The target was a response regulatory domain-containing protein from Chloroflexota, possibly one domain of it: MVAWNSSGANKMQNILVISKDEEMLNVWTTFFREKNYQVICEKNPNEGLQTSRLLTPALIIIDLDLSQSEYLEFCRQIRSTTNGSILVLASKNNESDISNYYQVGADELITKPVNPMAVLIKAITRLARQEWITPRKEVVQVHV

The starting binder was a 112-residue nanobody: EVQLVESGGGLVQAGGSLRLSCVASGITLSGSILAWYRQPPGNERDWVATIYKDATVYADSVKGRFTVSRDNAKNTLYLQMNSLEPEDTATYYCWDFDESIWGQGTLVTVSS

Here is the predicted structure of the unmutated complex.
């Protein structure tokens, strides 16, 4: 039986943050590391995509300054690498189409400018749902 | 009882400076994620700045002019506001994430 204890983390889920905004990164990484998540930061979309393939993170926060078409294609690519939650931060600069982000696999869209707390609230909610669907207690899987 | 009490608001001329304080009771601010918001007359509350441990982040409209800080010994959050402009006129609120509580607000009026 694997038990959780208060003296240390037994398992760290990977959180990938793809952003150049160092102030937001500082708040997010401080919070998630205090909660025993492993946070990986990438500034480059291509590096972010490769990191997502390698680590299959439980949560991905995307905060890039791309055109809408580039952003949607990037979200589609990220979705193909992981079943984890995808939170997208986007500038309010198009009248269209929050639904397009959901169609390419984003789980949440957050319009900037935004208090980093709004992002953390959504992230916590998404991570908690994953724990319900994939219990963290002793789950014995039989392999052949 | 958990309370946040803002103070330090007032009338100031454009270009001036003002320091706001938010004193907490019933909670310890040192481990909290704390923010300043402001509500301009007739408008919704806008986020201004956030602090968590040593990490700070500011809305673009106040970067370089406003500084958030915390004094753990006094259980007090501060907002130093420099180079004030009429657009900074608002009621300023402190906010604690963990308790989801607001202070009563302190009014800042910037005259031209």
């Amino acid at each position: 039986m694997v038990a959780w204890n208060s003296s240390g983390a037994n398992k760290m889920q990977n959180i990938l943050v793809i952003s150049k905004d160092e102030e937001m990164l500082n708040v997010w990484t401080t919070f998630f590391r205090e909660k025993n998540y492993q946070v990986i930061c990438e500034k480059n979309p291509n590096e972010g995509l490769q990191t997502s393939r390698l680590l299959t993170p439980a949560l991905i926060i995307i905060d890039l300054d791309l055109s809408q078409s580039e952003y949607l294609e990037f979200c589609r690519q990220i979705r193909s690498t992981t079943n984890g939650s995808i939170l997208v931060l986007a500038s309010k600069n198009n009248e269209s189409d929050i639904s397009n982000y959901y169609q390419v696999g984003a789980d949440e869209l957050i319009t900037k400018p935004v208090n980093p707390m709004a992002v953390l609230i959504k992230a916590i909610t998404r991570l908690a749902r994953q724990e319900w669907i994939t219990p963290r207690k002793e789950v014995v899987q039989v392999h052949v | 009882e958990v309370q946040l009490v803002e103070s330090g608001g007032g009338l100031v001329q454009a270009g001036g400076s003002l320091r706001l304080s938010c004193v907490a009771s019933g909670i310890t601010l040192s481990g909290s994620i704390l923010a300043w918001y402001r509500q301009p007359p007739g408008n919704e509350r806008d986020w201004v700045a956030t602090i968590y441990k040593d990490a700070t982040v500011y809305a673009d409209s106040v970067k370089g002019r406003f500084t958030v800080s915390r004094d753990n010994a006094k259980n007090t959050l501060y907002l130093q506001m420099n180079s004030l402009e009429p657009e900074d006129t608002a009621t300023y609120y402190c906010w604690d994430f963990d308790e989801s509580i607001w202070g009563q607000g302190t009014l800042v009026t910037v005259s031209s």

The site combined helical surfaces around target E23–E34 and P116–L120 with the loop at P113–N115. The binder's CDR2 lay along the first stretch, its framework residues Y37 and W47 met the loop, and CDR1 and CDR3 reached M117. Numbering is sequential along each chain and follows no antibody scheme. Every structure and binding outcome here was computed, and nothing was measured.

The first step was K53→W in CDR2, where the lysine packed against target E34 and formed a salt bridge with it. The mutation was disfavored by the calculation. No reliable pose emerged, so the cause is uncertain, but tryptophan both removed the charge and added a bulky ring.

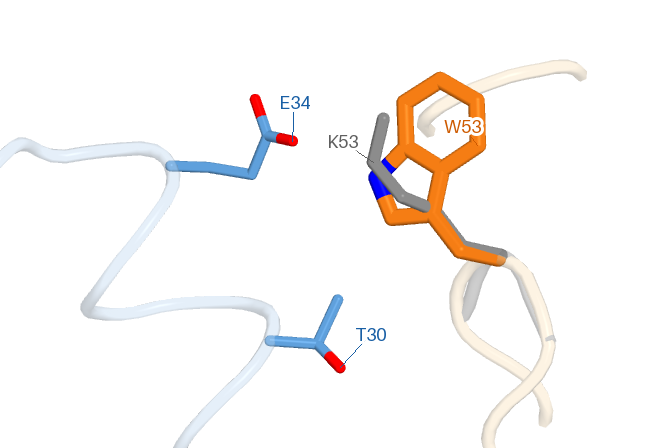
K53→W overlaid on the earlier pose near T30 and E34, with the old side chain gray, the new one orange and target residues blue. Each close-up shows one of several predicted models, with close polar atoms joined by dashes; the discussion ignores those that don't recur across predictions.

Next came A55→Y, at a CDR2 alanine resting against target N26 and V27. This was predicted to bind worse. The variant could not be placed with confidence, perhaps because a ring would not fit where a methyl group had met the helix.

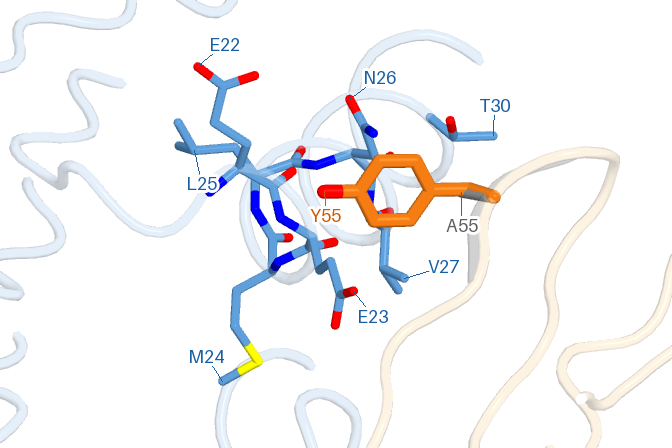
A55→Y overlaid on the earlier pose near target N26 and V27.

Y58→S changed a CDR2 residue that hydrogen-bonded to target E23 through its backbone. It came out far ahead in the prediction and became the running best. Serine kept that bond, while binder Y52 gained a hydrogen bond to target E34 and binder D60 came close to the like-charged target D21. The smaller side chain may have let CDR2 settle differently, though these contacts hardly explain so large a gain.

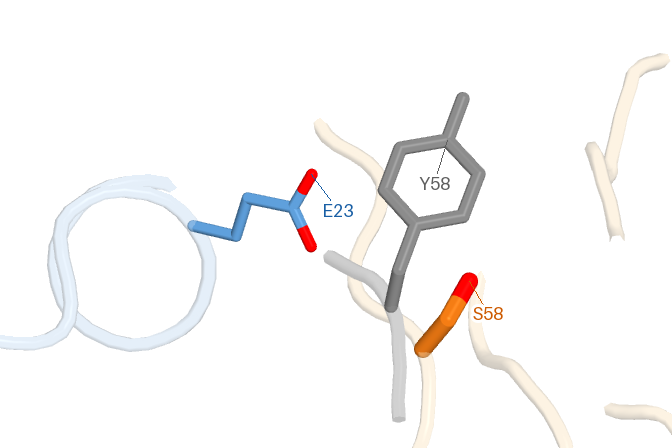
Y58→S beside target E23.

K53→W was then tried on this new background, where the lysine touched target T30 and still paired with E34. The calculation strongly disfavored it. The pose was again uncertain, suggesting that serine at 58 had done nothing to accommodate the ring.

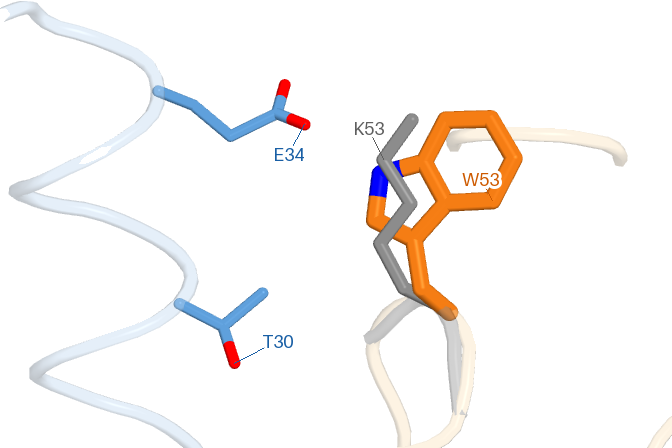
K53→W overlaid on the earlier pose near target T30 and E34.

V57→F enlarged a CDR2 valine nestled among target E23, M24, V27 and P116. The variant was predicted to bind far worse and had no dependable pose. Valine bridged both helical surfaces, probably in a space too tight for phenylalanine.

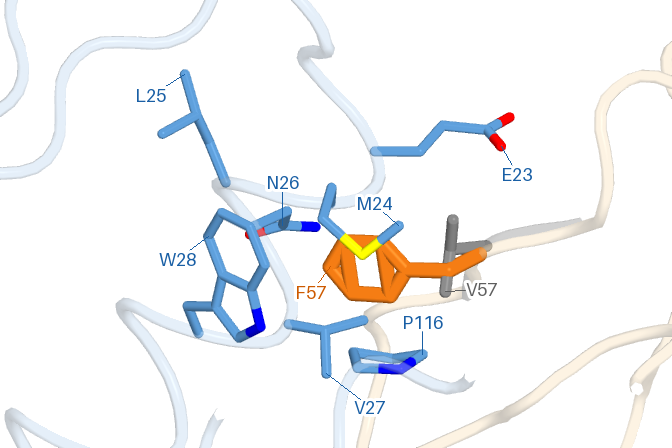
V57→F overlaid on the earlier pose among target E23, M24, V27 and P116.

In CDR3, F97→K replaced a ring lying against target M117 and I121. It fell far behind in the prediction. No convincing complex was modelled; a charge beside those nonpolar side chains would plausibly be costly.

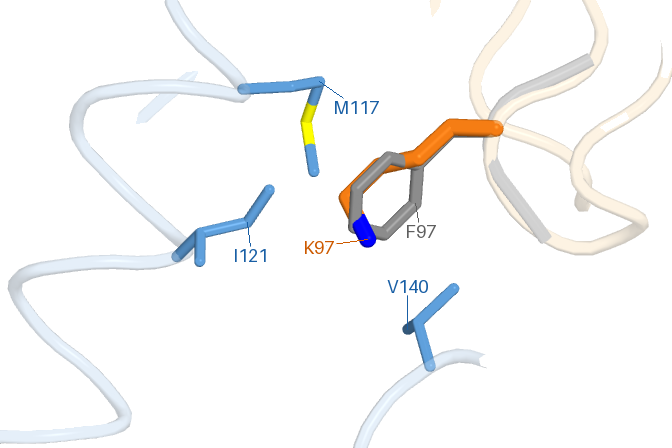
F97→K overlaid on the earlier pose near target M117 and I121.

V57→I added just one carbon to the valine enclosed by target E23, M24, V27 and P116. This was strongly disfavored by the calculation and left the pose unresolved. Since isoleucine preserves valine's hydrophobicity and branching, size was the likely problem, as with phenylalanine.

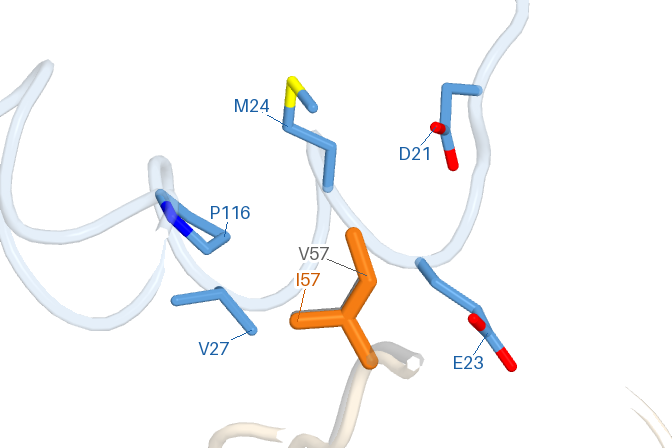
V57→I among target E23, M24, V27 and P116.

A55→L returned to the alanine facing target N26 and V27. Predicted binding was far worse, with no trustworthy placement. Leucine and tyrosine differ chemically but both outgrow alanine, which suggested that the binder ran very close to the helix here.

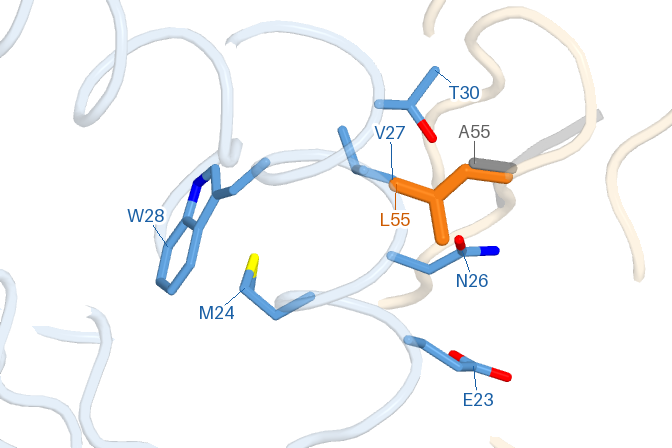
A55→L overlaid on the earlier pose near target N26 and V27.

Y52→E altered the CDR2 tyrosine that covered target T30 and F31 and hydrogen-bonded to E34. The variant came out far behind in the prediction, without a credible pose. Glutamate presumably gave up nonpolar packing while bringing a negative charge toward E34.

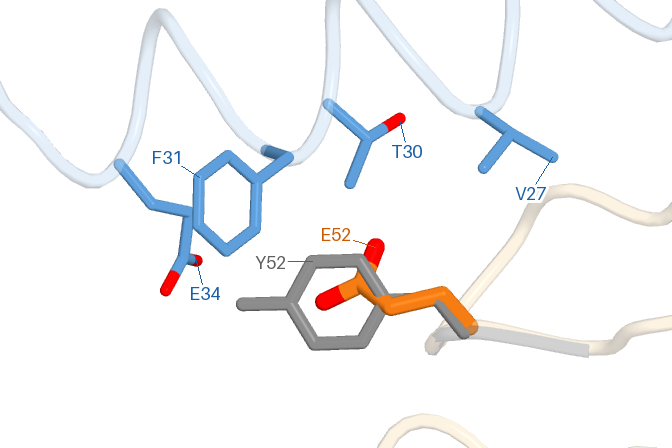
Y52→E overlaid on the earlier pose near target T30, F31 and E34.

T56→H changed a CDR2 residue that only grazed target E23 and V27. The calculation favored it, and it joined S58 in the running best. Histidine made similarly faint contact, and binder Y52 lost its hydrogen bond to E34. The contacts did not account for the gain, but that bond appeared dispensable.

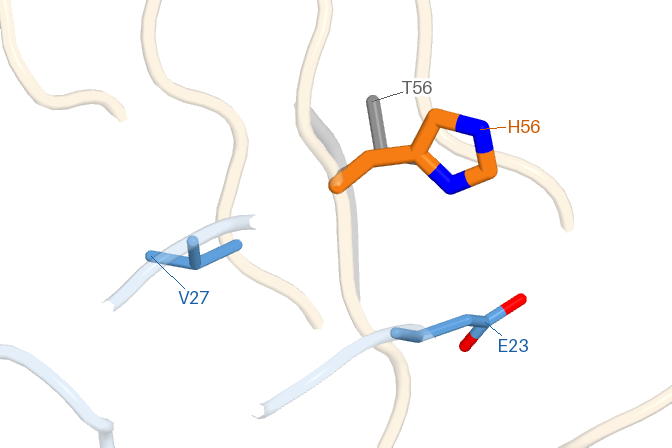
T56→H beside target E23 and V27.

With binder Y52 now simply resting on target T30 and F31, the next step was Y52→N. It was predicted to bind far worse, and no pose could be trusted. Asparagine is neutral, so charge repulsion could not explain both substitutions here; lost hydrophobic surface could.

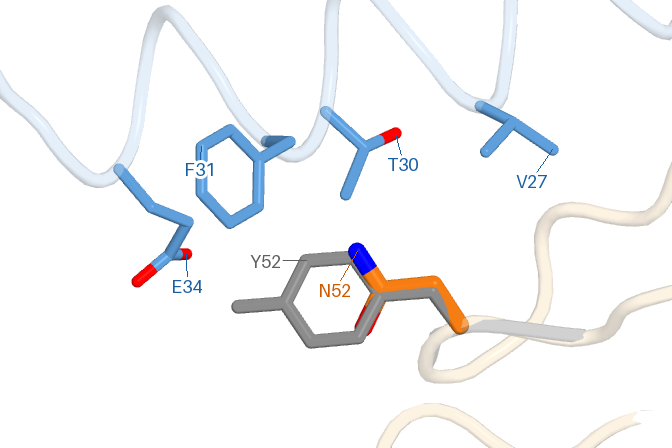
Y52→N overlaid on the earlier pose near target T30 and F31.

Y52→L put an aliphatic side chain in place of the same ring over target T30 and F31. The prediction was about level, and tyrosine stayed. Leucine kept both contacts, although binder V57 lost touch with target P116. Taken together, the variants suggested that position 52 needed nonpolar bulk but not necessarily an aromatic ring.

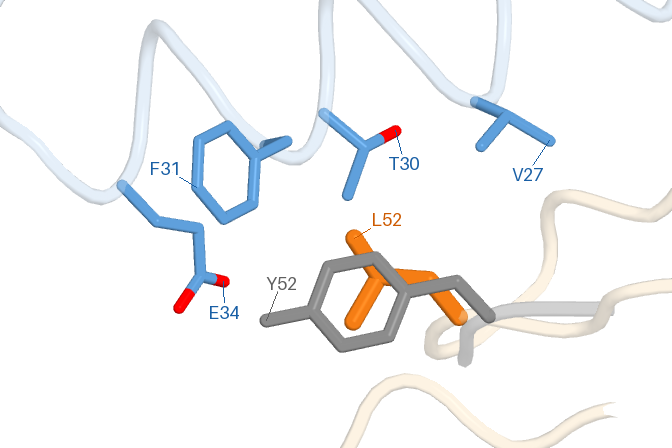
Y52→L against target T30 and F31.

A59→S concerned a CDR2 alanine with no consistent target contact. Predicted binding was essentially unchanged, so the mutation was not kept. Serine found no steady partner either, which probably left its hydroxyl with nothing to contribute.

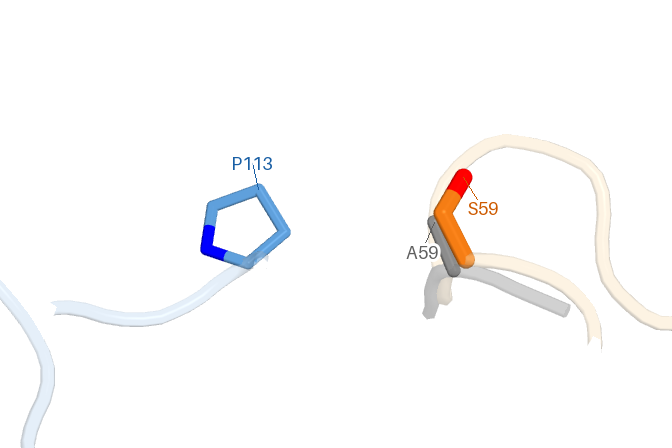
A59→S with target P113.

F97→G removed the CDR3 ring, which by then packed only against target M117. This came out ahead in the prediction and was carried forward. Glycine scarcely reached M117, while binder W47 gained contact with target P113. Removing bulk or freeing the backbone may have improved the seating. The earlier lysine result therefore seemed to reflect what lysine introduced more than the loss of phenylalanine.

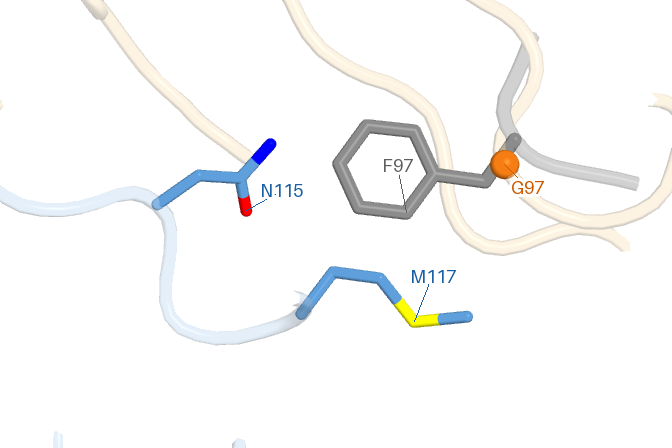
F97→G near target N115 and M117.

T50→V swapped a hydroxyl for a methyl at the CDR2 threonine that hydrogen-bonded to target N115 and touched P116. It was disfavored by the calculation. The pose shifted, with valine packing on P116 and M117 but unable to make the hydrogen bond. Binder Y37 lost its packing on N115, W47 left P113, and D60 moved away from target D21. Given the similar shapes of threonine and valine, the hydroxyl probably helped hold the binder in register.

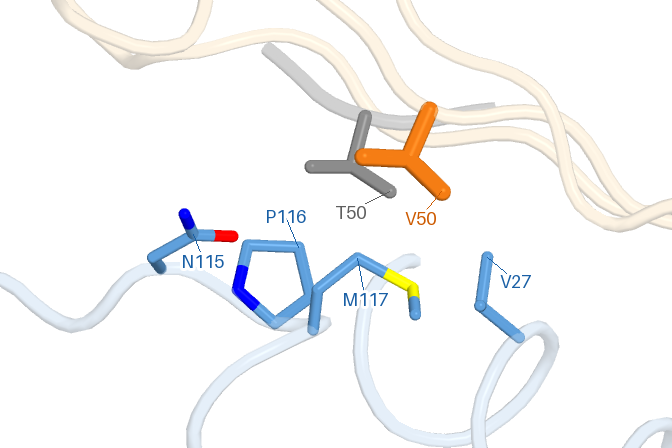
T50→V near target N115, P116 and M117.

In CDR1, I33→F enlarged a residue whose only steady partner at this point was target M117. The variant was predicted to bind better and became the running best. Phenylalanine reached target W4, F31 and L120 as well as M117, although binder Y37 lost its packing on N115. The ring apparently filled a hydrophobic hollow that isoleucine had only partly occupied.

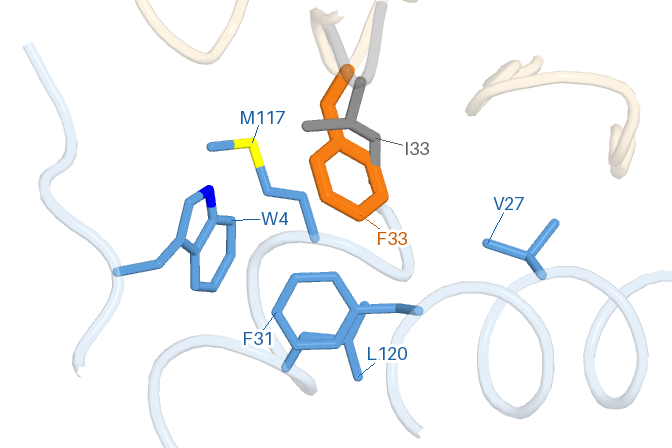
I33→F among target W4, F31, M117 and L120.

K53→L replaced the lysine that lay against target T30 and E34 and formed a salt bridge with the latter. The calculation had no clear preference, and lysine remained. Leucine preserved the packing without the salt bridge, suggesting that tryptophan had suffered more from its bulk than from the missing charge.

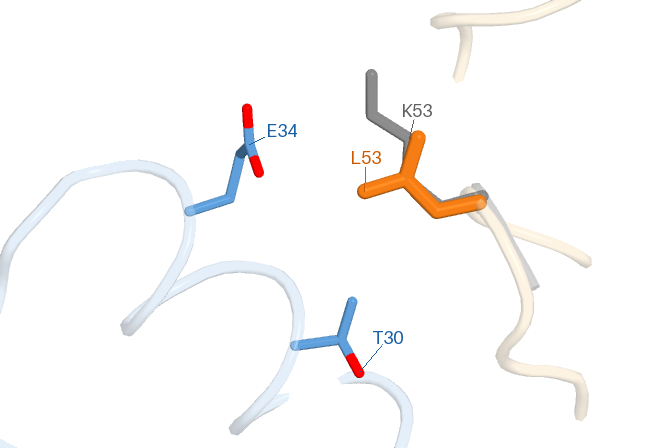
K53→L beside target T30 and E34.

The best design overall carried I33→F, T56→H, Y58→S and F97→G, and it was predicted to bind far better than the start, with a confidently modelled interface: EVQLVESGGGLVQAGGSLRLSCVASGITLSGSFLAWYRQPPGNERDWVATIYKDAHVSADSVKGRFTVSRDNAKNTLYLQMNSLEPEDTATYYCWDGDESIWGQGTLVTVSS

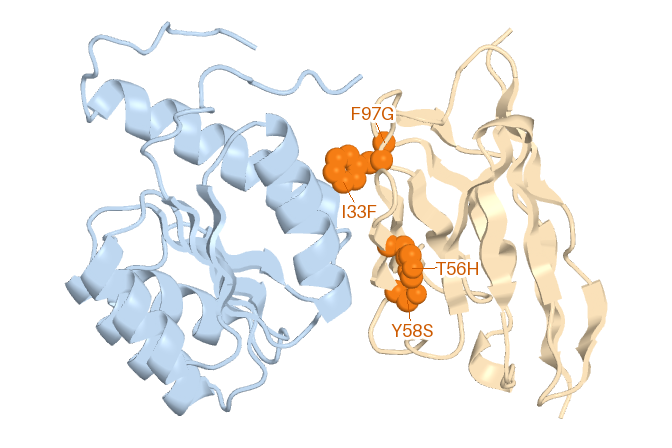
The whole final complex, with the target pale blue, the binder pale orange and side chains that differ from the start as orange spheres.

Against this target, the predictions favored hydrophobic coverage matched to the available space. Binder position 33 did well with an aromatic ring among target W4, F31, M117 and L120, and position 52 needed tyrosine or leucine over T30 and F31. Binder W47 lay along target P113–P116 and W95 against M117, though neither was varied.

Among the polar contacts, the calculation preferred binder T50 with its hydrogen bond to target N115, which binder Y37 also bonded. The final model also held salt bridges from binder K63 to target D21 and E23, and backbone hydrogen bonds from binder S58 to target E23 and binder D98 to target V2, none tested by removal. The K53 salt bridge appeared optional.

Elsewhere the predictions mostly favored small side chains on the binder: alanine at 55, valine at 57, serine at 58 and glycine at 97, with histidine preferred at the peripheral position 56 for unclear reasons. They argued against enlarging 55 or 57, placing tryptophan at 53 or lysine at 97, putting glutamate or asparagine at 52, and removing the hydroxyl at 50.